User: What surface does this nanobody cover on its target, the response regulatory domain of Escherichia coli DpiA?

Target: TLLIVEDETPLAEMHAEYIRHIPGFSQILLAGNLAQARMMIERFKPGLILLDNYLPDGRGINLLHELVQAHYPGDVVFTTAASDMETVSEAVRCGVFDYLIKPIAYERLGQTLTRFR

Starting nanobody: QVQLQESGGGLVQAGGSLRLSCAASGHTVSDLSVGWFRQAPGKEREFVGAISKGRGTTSYADSVKDRFTISRDNAKNTVYLEMNNLKPEDTAVYYCAADAYYIVYATKPDMFDYWGQGTQVTVSS

Advisor: It covers the target's strand from Q27 to L30, a helix face running from T9 to R20, and another bearing M39, M40, R43 and F44. CDR3 supplies most contacts, with some from CDR2. Numbering is sequential along each chain, with no antibody scheme. All structures and binding effects here are computed, not measured.

User: Taking the best design so far as the parent sequence each time, what about mutating the binder from Y to F at position 102 and A to I at position 106?

Advisor: Y102 lies against the target's T9 and L30, hydrogen bonds to E13 and pairs backbones with L30, while A106 grazes S26 and Q27. Predicted affinity is lower, and no reliable binding arrangement emerges. Losing the hydroxyl may matter, but the two mutations cannot be separated.

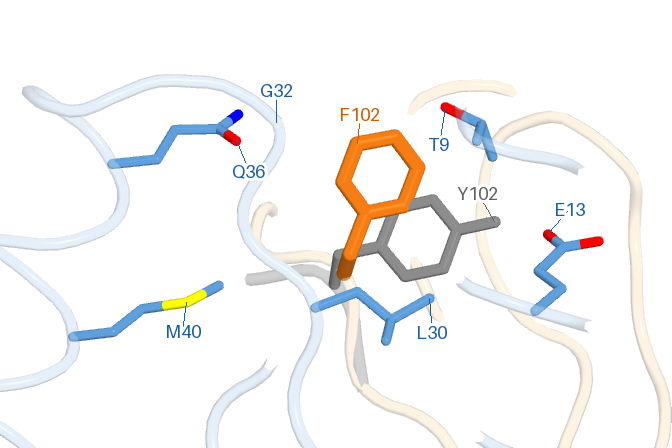
Y to F at position 102 near target T9, E13 and L30, with the old side chain gray, the new one orange and target residues blue. In every panel, a dashed line is a polar contact in that particular model; a bond that most other predictions lack is treated as absent in the text.

User: And Y to R at position 101?

Advisor: Y101 rests on the target's M39, M40, R43 and F44. The mutation is predicted to be deleterious, leaving the complex uncertain. Arginine probably suits this largely greasy patch poorly, and brings positive charge near R43.

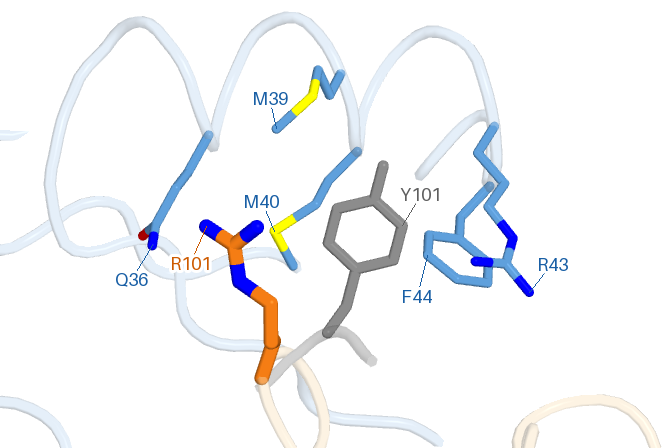
Y to R at position 101 near target M39, M40, R43 and F44.

User: Y to V at position 102?

Advisor: Replacing the tyrosine that spans target T9, E13 and L30 is expected to hurt. The binder's placement is uncertain, perhaps because valine is too short to cover that surface.

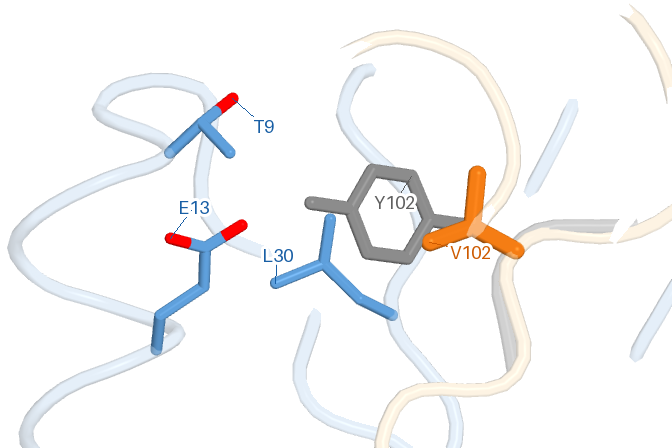
Y to V at position 102 near target T9, E13 and L30.

User: Suppose Y to V at position 102 comes with T to N at position 107 and M to I at position 111.

Advisor: Besides Y102's contacts, this involves T107's hydrogen bonds to target S26 and Q27, and M111's packing against Q27, L29 and F44. Predicted affinity is lower, with no dependable complex. The valine does this alone, so little can be said of the other mutations.

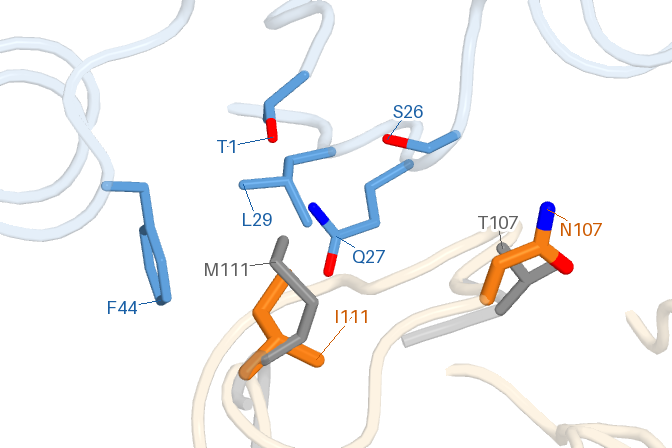
T to N at position 107 and M to I at position 111 near target Q27, L29 and F44.

User: What about V to L at position 104 with Y to F at position 105?

Advisor: V104 touches target A16 and L30, Y105 touches R20 and S26, and both pair backbones with I28. This variant is predicted to boost binding and becomes the parent sequence. The pairing persists, while L104 meets E13, I28 and L30, and F105 meets A16, E17, R20 and I28. Together they may fill the space between helix and strand better.

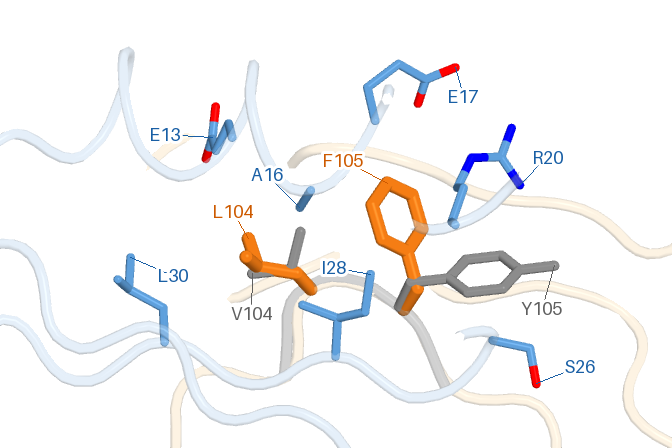
V to L at position 104 and Y to F at position 105 near target A16, R20, I28 and L30.

User: I to L at position 103 with K to E at position 108?

Advisor: I103 contacts target L29; K108 leans on Q27 and makes a backbone hydrogen bond to it. Predicted affinity is higher, so both mutations carry forward. L103 reaches F44 as well as L29, while E108 only skims Q27. The added hydrophobic contact may be responsible, though it is not isolated. Binder T57 also loses its hydrogen bond to target E13.

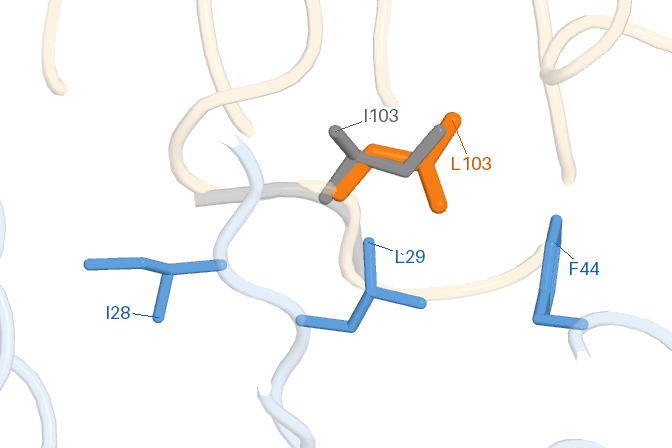
I to L at position 103 near target L29 and F44.

User: F to E at position 105?

Advisor: The ring currently lies on target A16, R20 and I28. Predicted affinity is much lower. Glutamate keeps the I28 contacts and forms a salt bridge with R20, but no longer packs against A16 or R20. An exposed charge pair apparently cannot replace the ring's coverage.

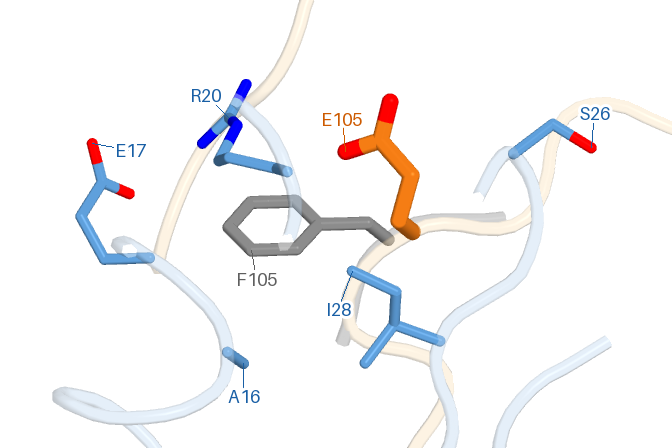
F to E at position 105 near target A16, R20 and I28.

User: Y to P at position 102 with F to N at position 105?

Advisor: Y102 pairs backbones with target L30, and F105 with I28, each also packing its ring against a helix. The variant is predicted to diminish binding sharply and yields no trustworthy complex. Both rings disappear, and proline lacks the amide hydrogen used in strand pairing, so either mutation could contribute.

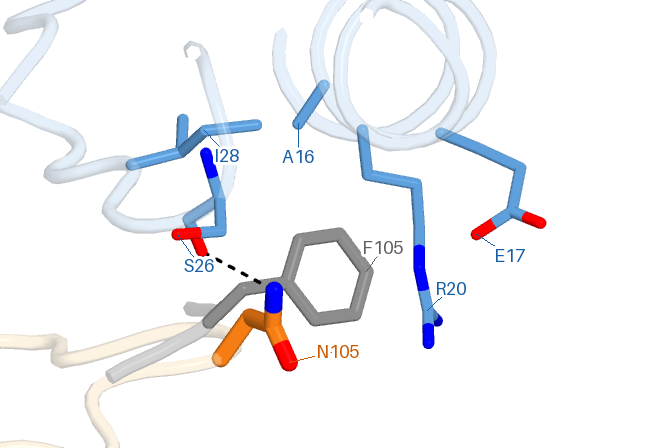
F to N at position 105 near target A16, R20 and I28.

User: Y to I at position 101, L to I at position 103 and F to A at position 112?

Advisor: Y101 covers the target's M39, M40, R43 and F44, L103 touches L29 and F44, and F112 brushes R43. The combination is predicted to be strongly deleterious, with binder placement unresolved. Packing around F44 may suffer, although no single mutation can be blamed.

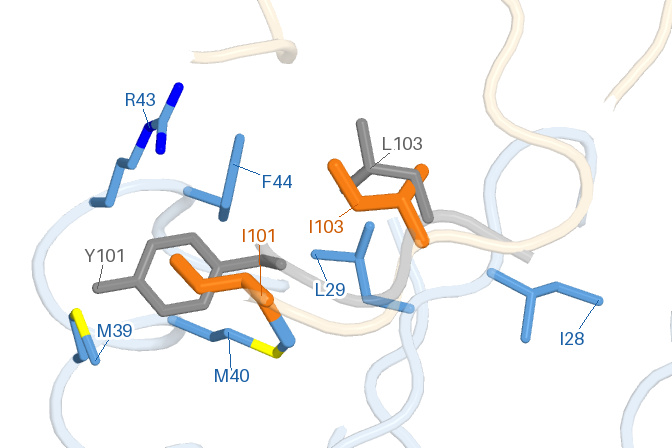
Y to I at position 101 and L to I at position 103 near target L29, M40 and F44.

User: Y to L at position 101 alone?

Advisor: Exchanging the ring on that same four-residue patch is expected to hurt. Leucine retains target M40, R43 and F44 but misses M39. Hydrophobicity alone seems insufficient, and a broad ring probably fits better.

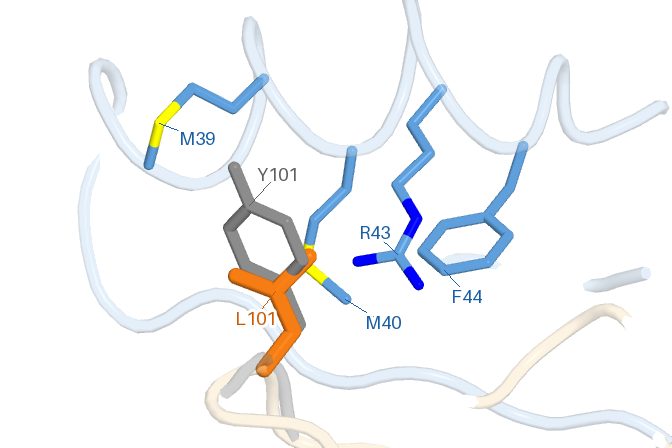
Y to L at position 101 near target M39, M40, R43 and F44.

User: T to D at position 57, in CDR2?

Advisor: T57 now makes only glancing contact with target E13. Predicted affinity is lower. Aspartate puts a negative charge beside that glutamate, which likely repels it. Binder Y101 also loses target M39, and Y102 loses T9.

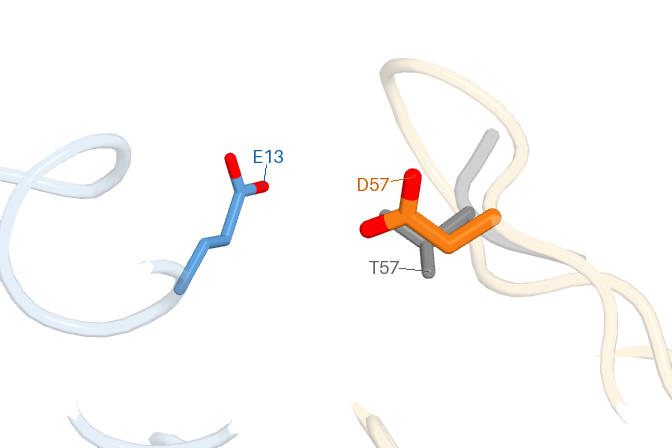
T to D at position 57 near target E13.

User: A to L at position 100?

Advisor: A100 has no persistent contact with the target. The mutation is predicted to be beneficial and joins the parent sequence. Leucine has no such contact either, so the contacts do not explain the gain.

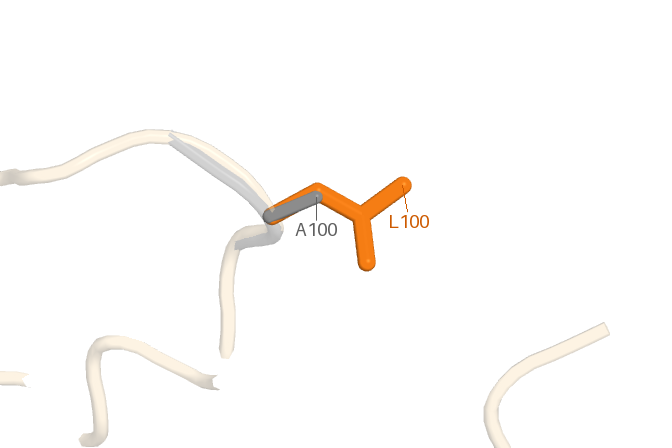
A to L at position 100, with no target residue close enough to be drawn.

User: L to H at position 104, A to I at position 106 and E to A at position 108?

Advisor: L104 sits on target E13 and L30 and pairs with I28; A106 and E108 just brush Q27. This variant is predicted to diminish binding. H104 keeps leucine's contacts, A108 stays peripheral, and I106 gains Q27, I28 and L29. However, binder F105 loses its packing and backbone bond with I28, and T107 loses a hydrogen bond to Q27. The new bulk may unseat the loop from the strand.

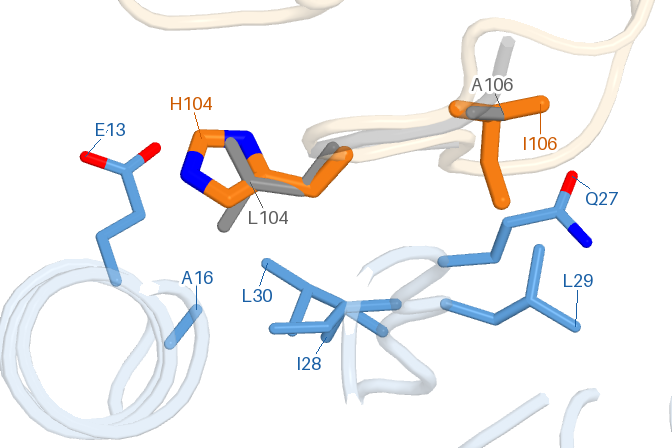
L to H at position 104 and A to I at position 106 near target E13, Q27, I28 and L30.

User: D to S at position 99, F to Y at position 105 and F to Y at position 112?

Advisor: D99 forms a salt bridge with target R43, F105 lies on A16, R20 and I28, and F112 grazes R43. The set is expected to help and becomes the parent sequence. Y105 keeps the ring's contacts and adds a hydrogen bond to E17, a plausible but unisolated source of the gain. S99 gives up the salt bridge and Y112 remains marginal. Binder D110 takes over from M111 in making a backbone hydrogen bond to R43, while Y101 loses M39.

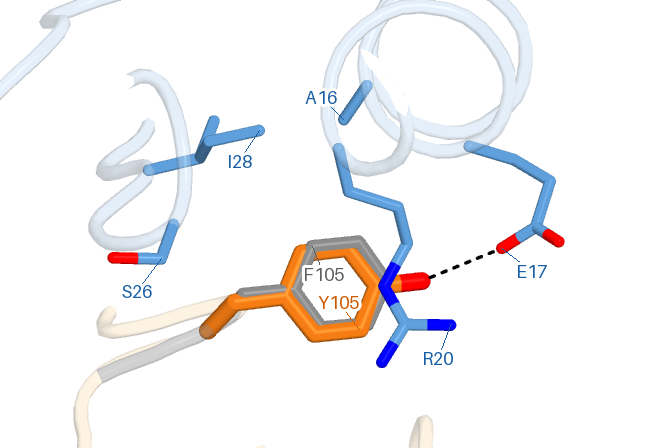
F to Y at position 105 near target A16, E17, R20 and I28.

User: R to I at position 55, Y to R at position 101 and Y to L at position 102?

Advisor: R55 touches target P10 and forms a salt bridge with E13, Y101 covers M40 and F44, and Y102 engages T9, E13 and L30. Predicted affinity is far lower, without a credible complex. Removing both polar partners of E13 may compound the arginine at 101, which was already unfavorable alone.

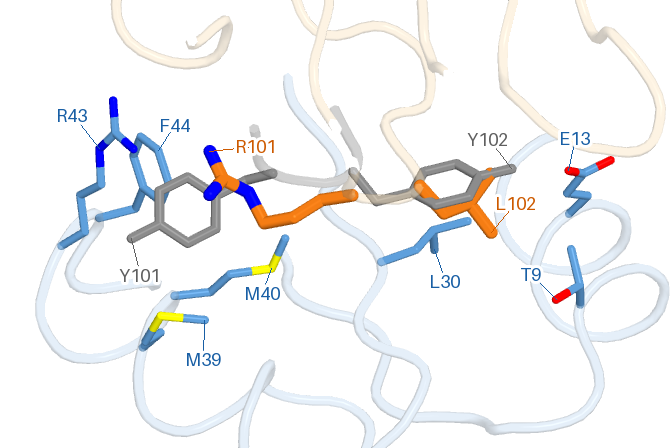
Y to R at position 101 and Y to L at position 102 near target E13, L30, M40 and F44.

User: Y to W at position 102, Y to Q at position 105 and T to N at position 107?

Advisor: Y102 and Y105 pack against the helix and strand, hydrogen bonding to target E13 and E17 respectively, while T107 bonds to Q27. The variant is predicted to be deleterious. W102 keeps T9 and L30 but loses the E13 bond. Q105 trades its A16, E17 and R20 packing or bonding for new hydrogen bonds to R20 and the F25 and S26 backbone. N107 preserves the Q27 bonds. Losing the tyrosines' combination of ring and hydroxyl is the likeliest cause.

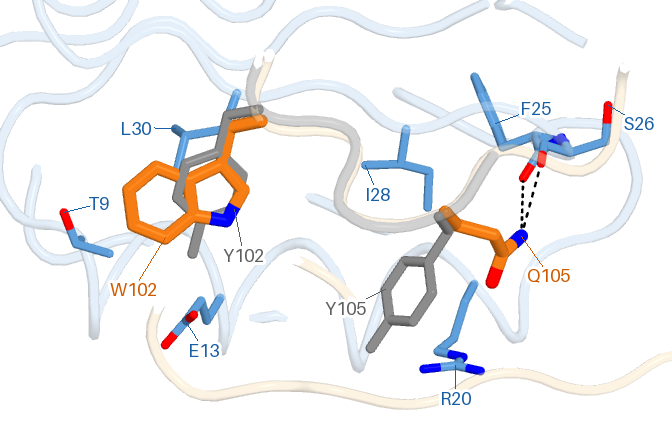
Y to W at position 102 and Y to Q at position 105 near target E13, R20, I28 and L30.

User: Which design comes out best overall?

Advisor: The parent sequence carrying S99, L100, L103, L104, E108 and Y112, with position 105 back at tyrosine. Its predicted affinity is much higher than the starting design's, and its modelled interface is confident.

Final nanobody: QVQLQESGGGLVQAGGSLRLSCAASGHTVSDLSVGWFRQAPGKEREFVGAISKGRGTTSYADSVKDRFTISRDNAKNTVYLEMNNLKPEDTAVYYCAASLYYLLYATEPDMYDYWGQGTQVTVSS

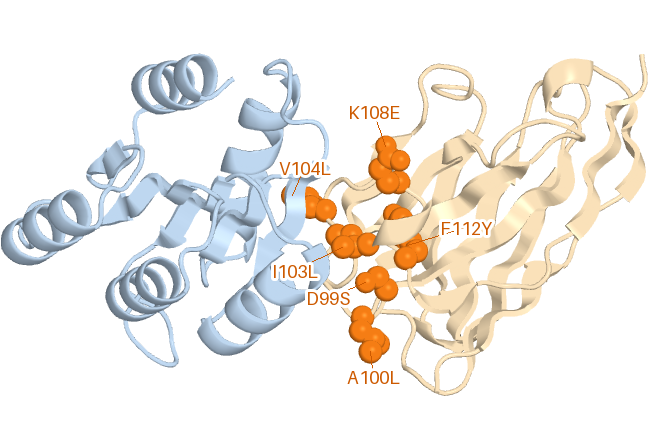
The whole final complex, with the target pale blue, the binder pale orange and side chains differing from the start as orange spheres.

User: So what does this target want from a binder?

Advisor: The predictions favor a CDR3 that pairs with the target strand, binder 102 with L30 and binder 104 and 105 with I28. They favor tyrosine at 101 over M40 and F44, tyrosine at 102 reaching E13, and an aromatic ring at 105 across A16 and R20, possibly best with a hydroxyl for E17. Leucines at 103 and 104 add packing, though each arrived with another mutation, and leucine at 100 is favored for unclear reasons.

Around this core, the best design retains binder R55 and D113 in salt bridges with target E13 and R43, T107 bonding to Q27, and M111 against L29 and F44. The predictions disfavor smaller or charged replacements for the three rings, negative charge beside target E13, and, more tentatively, bulk at binder 106.